# Designing a minibinder for ribosomal protein uL6

The target is large ribosomal subunit protein uL6.

Target sequence: MSRIGNSPVAVPSNVTVTINGQNVEVKGPKGTLAIDVPEPITIAQEGDEIVVSRPDDHRKSRSLHGLSRSLINNMVVGVTEGYTIKMEIFGVGYRVLAKGSDLEFSLGYSHPILIKAPEGITFAVDGQTKFSISGIDKQQVGQLAANIRRLRKDDPYKGKGIRYEGEQIRRKVGKTGK

Starting binder: DEEEEEEYDEEVEEIVREMEELLEAIEENGGRDEDEVDRFYELLIELGLRLGINSSRFLDLYSRGDRILDRAEEEAQQ

Folding the sequences together gives this model.
């Protein structure tokens, strides 16, 4: 039990879990996500918890066990609370506008940049310099945020660009030569 | 191919590149260097947390690692 149940995933009452072999489907108020858990990891629902088990303590099993548990937990959080990344635009003349469900950025290029909302993603704009990306799939939200951040790389000398809200801009030391 | 997209991809590509180098080394020494196998799985976890375990990049490297390590284990048992 302790080795198998170190960190079971709690299942809230508004979430339904369906396990079919290696496929785990998680349905909640915000939507449905599914994952195919790699062997040799096994999944079972025990009451209001999802128990993720490994057959042994070998490296493969330990690694996949922790990863699978984390990703299933992310799915439960995603379908109940969702994930939101807040971002800011800096720079004179730089702005973001809501265009239907999409975003249109003015970032100093010769034309505006339209970012269409993929399925499962909701954009929100606050003023002309703040926006957010929301969805139930943590990886999807994170990757889209990273793609948008890269539309105009932050310039530390001019303070222009797209950043995560609260992002530290200056770091004293990175690894040299690595 | 935008420079900004490459910066996003560079972190994932660096992880993938290191994993591919590790798989080559593991195949050459039959998986006997425990540090190389440990590092491969550390990077596999990081890749899975970034991309998800249903992504094609993750599945490709997971399948290749699984195949190479199984083959090395079979050869050691012959």
């Amino acid at each position: 039990m302790s080795r198998i149940g170190n960190s079971p995933v709690a299942v809230p009452s508004n979430v339904t879990v369906t396990i079919n072999g290696q496929n785990v489907e998680v349905k909640g108020p915000k939507g449905t996500l599914a994952i195919d858990v790699p062997e040799p990891i096994t999944i079972a629902q025990e009451g209001d918890e999802i128990v993720v088990s490994r057959p042994d303590d070998h490296r493969k099993s330990r690694s996949l066990h922790g990863l699978s548990r984390s990703l299933i937990n992310n799915m439960v959080v995603g379908v109940t609370e969702g994930y939101t990344i807040k971002m800011e635009i800096f720079g004179v003349g730089y702005r973001v506008l809501a265009k239907g469900s999409d975003l249109e950025f003015s970032l100093g290029y010769s034309h505006p940049i339209l970012i269409k909302a993929p399925e499962g993603i909701t954009f929100a704009v606050d003023g002309q310099t703040k926006f957010s990306i929301s969805g139930i799939d943590k990886q999807q939200v994170g990757q889209l945020a990273a793609n948008i951040r890269r539309l105009r790389k932050d310039d530390p000398y001019k303070g222009k660009g797209i950043r995560y809200e609260g992002e530290q801009i200056r770091r004293k030391v990175g690894k040299t030569g690595k | 191919d935008e420079e900004e997209e490459e910066e996003y991809d560079e972190e994932v590509e660096e992880i993938v590149r290191e994993m591919e180098e590790l798989l080559e080394a593991i195949e050459e020494n039959g998986g006997r260097d425990e540090d190389e196998v440990d590092r491969f799985y550390e990077l596999l976890i990081e890749l899975g947390l970034r991309l998800g375990i249903n992504s094609s990049r993750f599945l490709d490297l997971y399948s290749r690692g699984d195949r190479i390590l199984d083959r090395a284990e079979e050869e050691a048992q012959q």

Every structure and binding effect here is predicted rather than measured, and could be mistaken.

## 1. E10->D

Per the model, binding after E10->D moves upward relative to the starting design. Neither acid, here in the binder's first helix, keeps hold of the target, and the binder's Y8 loses its packing against target N147, so the contacts don't explain the gain. This variant becomes our template, the best design so far, on which we make the next edit.

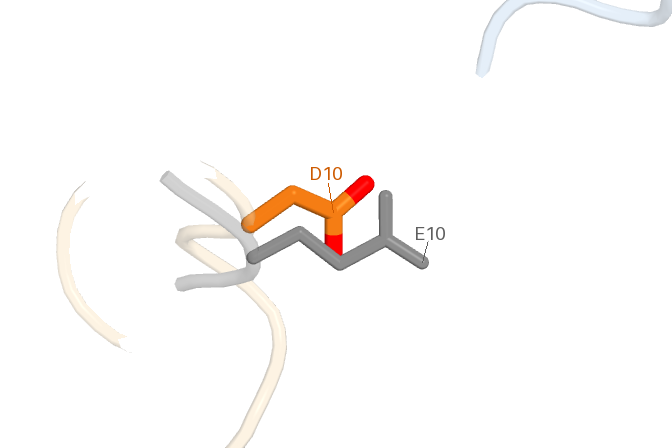
E10->D, with the old binder overlaid on the new pose, the old side chain gray and the new one orange; target residues, blue in these close-ups, are too distant to appear. Only one of the repeated predictions is pictured each time, with dashes for its possible hydrogen bonds; the text follows the consensus of the predictions, so the two can differ.

## 2. L49->E

On this prediction, L49->E would make binding weaker. In the binder's second helix, leucine rests against target L67. Glutamate keeps the backbone hydrogen bond to target Q139 but gives up that hydrophobic contact, probably because a charge makes a poor neighbor for leucine. Binder E34 also loses its salt bridge to target R59, and binder Y41 its packing with target S63. We keep L49.

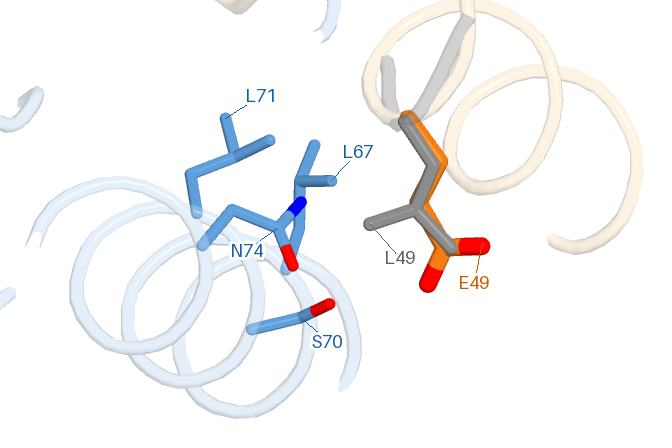
L49->E, with target L67, S70, L71 and N74.

## 3. R50->S

The sequence containing R50->S is predicted to bind with about the same tightness. The arginine, also in helix 2, only grazes target Q139 and Q143, and serine still grazes Q139, so there seems little to lose. A salt bridge appears between binder D10 and target R150 without any clear benefit. The template stands.

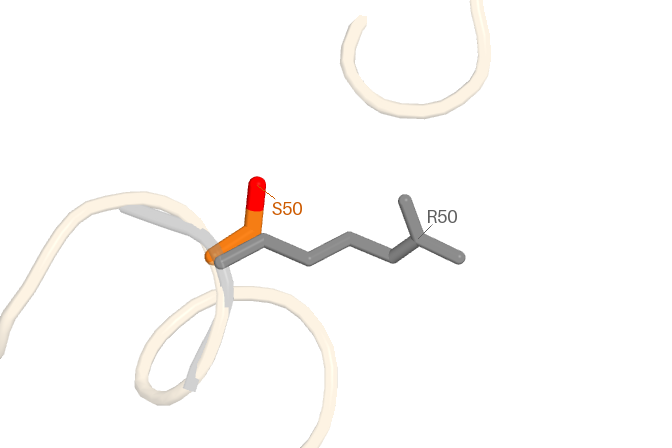
R50->S, with no target residue near enough to draw.

## 4. Y41->Q

What Y41->Q produces is weaker predicted binding. Look at what the tyrosine does: from helix 2, it lies against target R59, K60 and S63. Glutamine merely brushes them, and binder Y62 stops packing against K60 too. A broad ring probably covers the long carbon stems of arginine and lysine better than a slim amide can. Y41 stays.

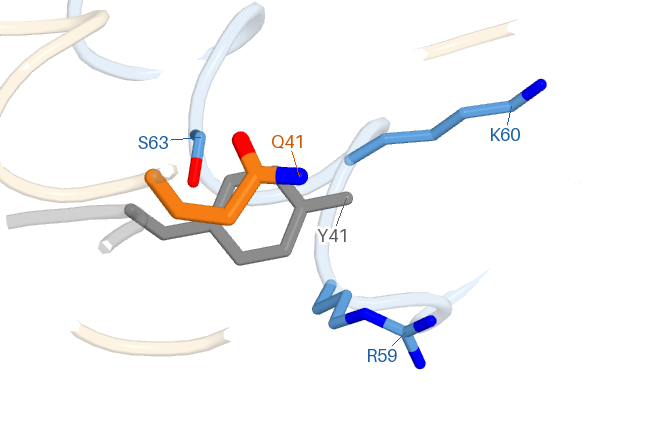
Y41->Q, with target R59, K60 and S63.

## 5. I45->V

I45->V leaves us with a stronger binder, according to the model. Both side chains sit against target S63 from helix 2, and the salt bridge from binder D10 to target R150 appears. We saw that bridge with R50->S without a gain, so perhaps the smaller valine simply fits this spot more comfortably. This is our new template.

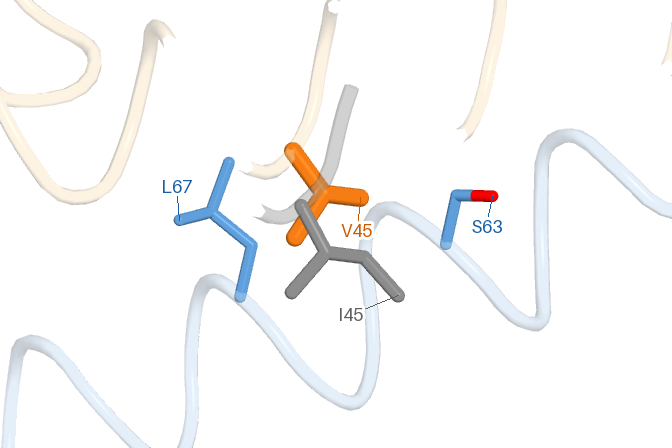
I45->V, with target S63 and L67.

## 6. L51->S/G52->L

After L51->S/G52->L, modelled binding moves sharply downward relative to the template. At the end of helix 2, leucine 51 leans on target Q143, whereas serine just skims target Q139. In the following loop, glycine 52 lightly touches target L71 and Q139, while its replacement finds no lasting partner. Lost packing or a strained turn could be responsible, but this variant can't separate them. We keep neither edit.

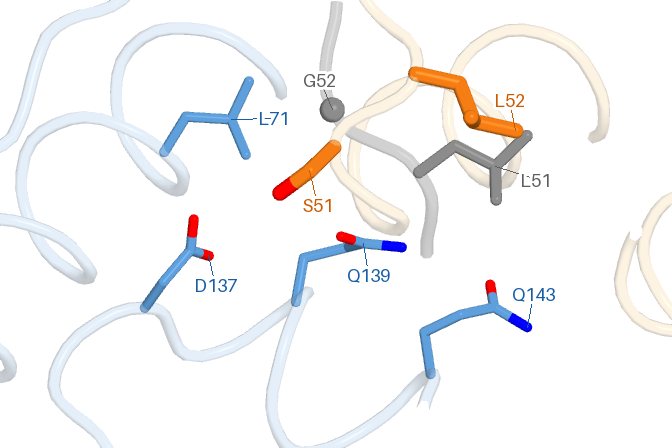
L51->S/G52->L, with target L71, D137, Q139 and Q143.

## 7. G52->V

On this prediction, G52->V would make binding far weaker. Yet valine nestles against target Q139, which glycine hardly reaches, while the bridge from binder D10 to target R150 disappears. So added contact needn't help. Glycine allows backbone angles that other residues resist, and this loop may need them, which would fit the leucine variant as well. G52 stays.

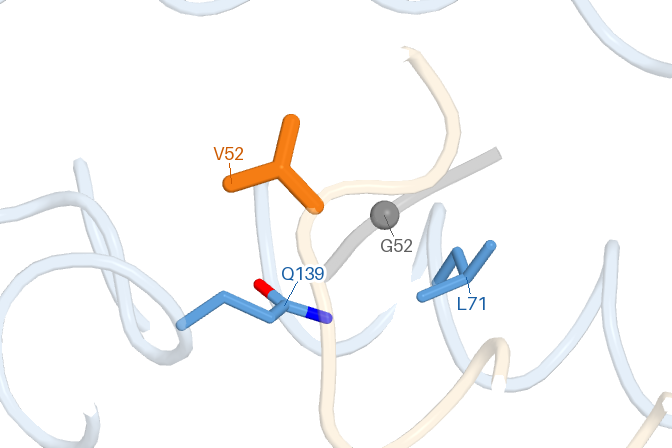
G52->V, with target L71 and Q139.

## 8. E11->I/L51->E

The sequence containing E11->I/L51->E binds more loosely in the model. Position 11, in helix 1, has no stable target contact with either residue. At 51, glutamate trades leucine's packing against target Q143 for glancing contact with Q139 and Q143, and the binder settles differently. A polar residue at 51 again accompanies a loss, though again with another edit alongside. The template is unchanged.

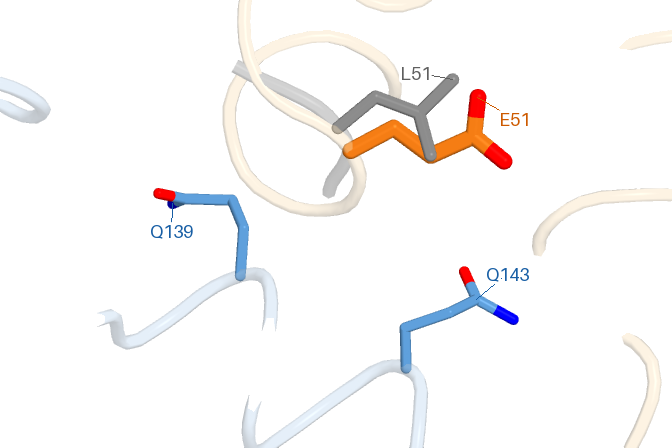
L51->E, with target Q139 and Q143.

## 9. F58->L

What F58->L produces is much weaker predicted binding. From the binder's third helix, phenylalanine reaches target L67. Leucine makes no persistent contact, the binder moves on the target, and its D10 loses the bridge to target R150. Being hydrophobic is apparently not enough here: the side chain probably needs a ring's reach and breadth. We discard the edit.

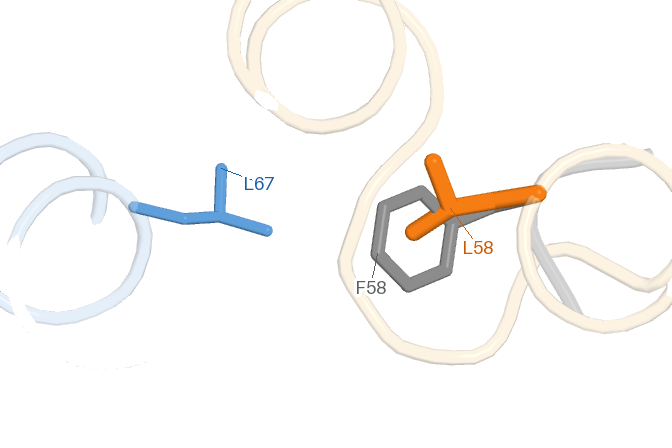
F58->L, with the old binder overlaid on the new pose and target L67 drawn.

## 10. Y8->F

Y8->F leaves us with a roughly equal binder in the model. The tyrosine, in the loop before helix 1, makes a backbone hydrogen bond to target R150, while phenylalanine holds no regular contact. The binder repositions, and its D10 bridge to R150 goes too. That this costs so little suggests these links are dispensable. We stay with the template.

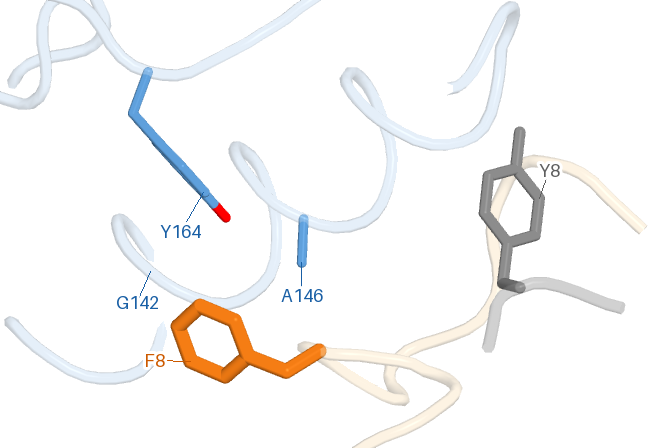
Y8->F, with the old binder overlaid on the new pose and target G142, A146 and Y164 drawn.

## 11. E42->D

Per the model, binding after E42->D moves neither clearly up nor down. Although position 42 sits in helix 2 beside Y41, neither acid engages the target. Shortening the side chain while keeping its charge seems to matter little, and we leave E42 in place.

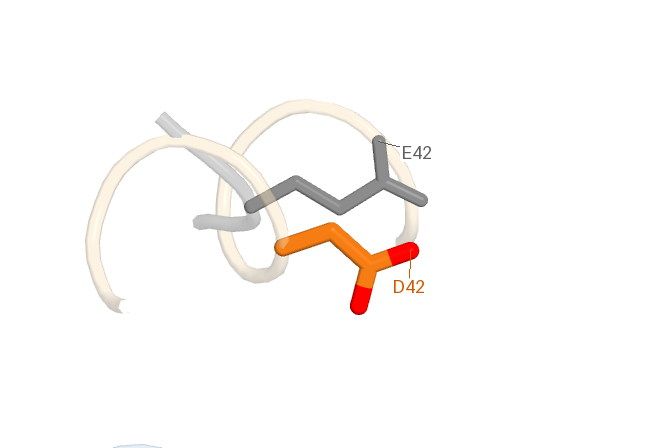
E42->D, with no target residue within drawing range.

## 12. I53->Q/F58->W

On this prediction, I53->Q/F58->W would make binding stronger. In the loop, isoleucine 53 lies against target I35, P38, L67 and L71. Glutamine keeps those neighbors and adds packing and a hydrogen bond with target S68. At 58, tryptophan extends phenylalanine's contact with L67 to target P38 and L64. Binder N54 also gains a hydrogen bond to the backbone of target A34.

Plausibly, the amide satisfies a polar group amid hydrophobic ones while the larger ring covers more nonpolar surface. We can't credit either edit alone, and both enter the template.

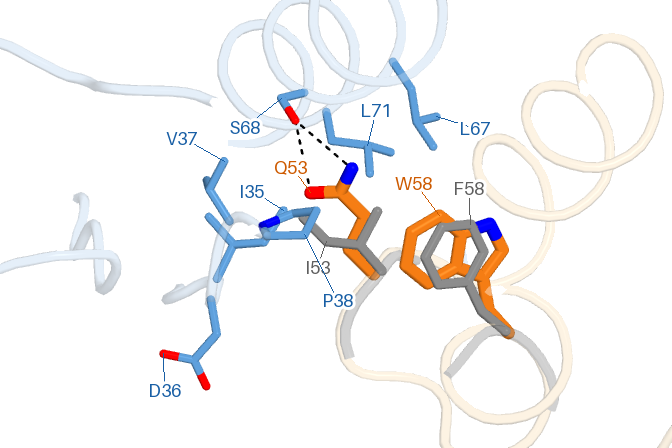
I53->Q/F58->W, with target I35, D36, V37, P38, L67, S68 and L71.

## 13. R50->N

The sequence containing R50->N is expected to bind about as tightly as the template. Asparagine, like arginine, only skims target Q139 and Q143. Together with the serine variant, this suggests that neither length nor positive charge matters much here. We retain R50.

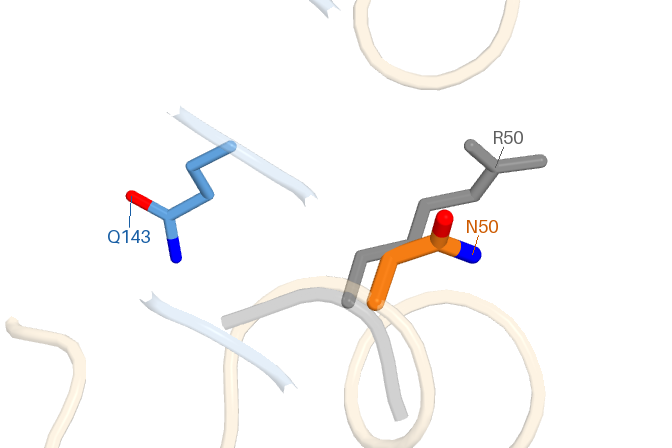
R50->N, with target Q143.

## 14. E7->L

What E7->L produces is essentially unaltered binding in the model. Glutamate, in the binder's opening loop, has no settled partner on the target, and leucine just brushes target N147. That probably buries too little surface to help, and the edit isn't carried forward.

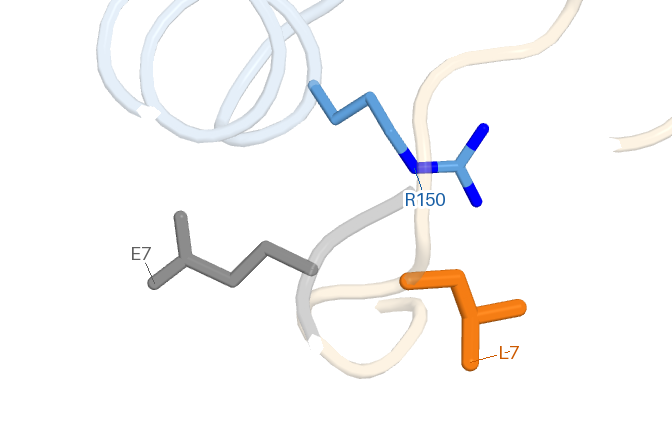
E7->L, with the old binder overlaid on the new pose and target R150 drawn.

## 15. E42->D

E42->D, now on the template containing Q53 and W58, leaves a predicted binder that is about equally good. Once more, neither acid makes lasting contact with the target, which likely explains the indifference. The template stands.

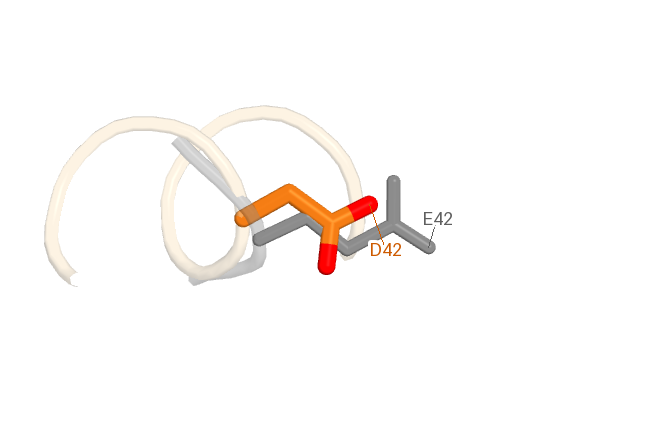
E42->D, with no target residue close enough to show.

## What this target wants

Our best design is variant 12, carrying E10->D/I45->V/I53->Q/F58->W. It is predicted to bind far better than the start, with a confidently modelled interface.

Final binder: DEEEEEEYDDEVEEIVREMEELLEAIEENGGRDEDEVDRFYELLVELGLRLGQNSSRWLDLYSRGDRILDRAEEEAQQ

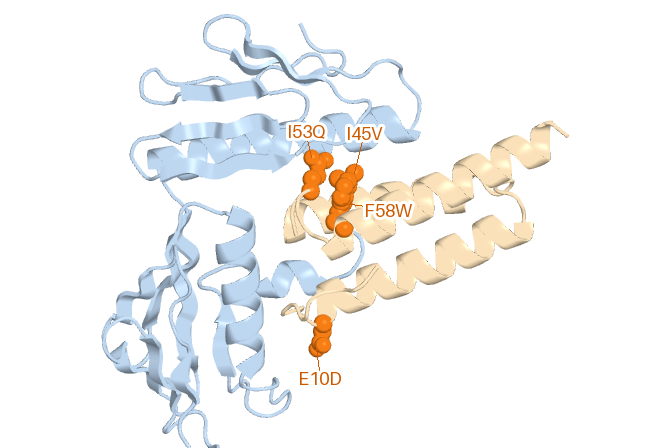
The final complex, with the target pale blue, the binder pale orange and side chains that differ from the start as orange spheres.

The predictions favor covering the target's hydrophobic patch around L67, with leucine at binder position 49 and a large aromatic at 58. W58 is favored together with Q53, which adds a hydrogen bond to target S68. Next door, binder N54 bonds to the backbone of target A34 and D36.

Along the target's R59, K60 and S63, they favor a ring at binder 41 and a compact valine at 45. Binder Y62 lies against target P38, K60 and L64 and bonds to the backbone of E39. Binder D38 and D66 pair with target R59 and K60, although no variant tests Y62 or these acids. Aspartate is preferred at binder 10, but its bridge to target R150 doesn't reliably track the outcome.

The predictions also favor keeping glycine at binder 52 and, less certainly, leucine at 51 against target Q143. Binder positions 7, 8, 42 and 50 tolerate the substitutions tried. What they suggest avoiding is a negative charge at 49, the loss of the ring at 41 or 58, and a bulky side chain in the turn at 52.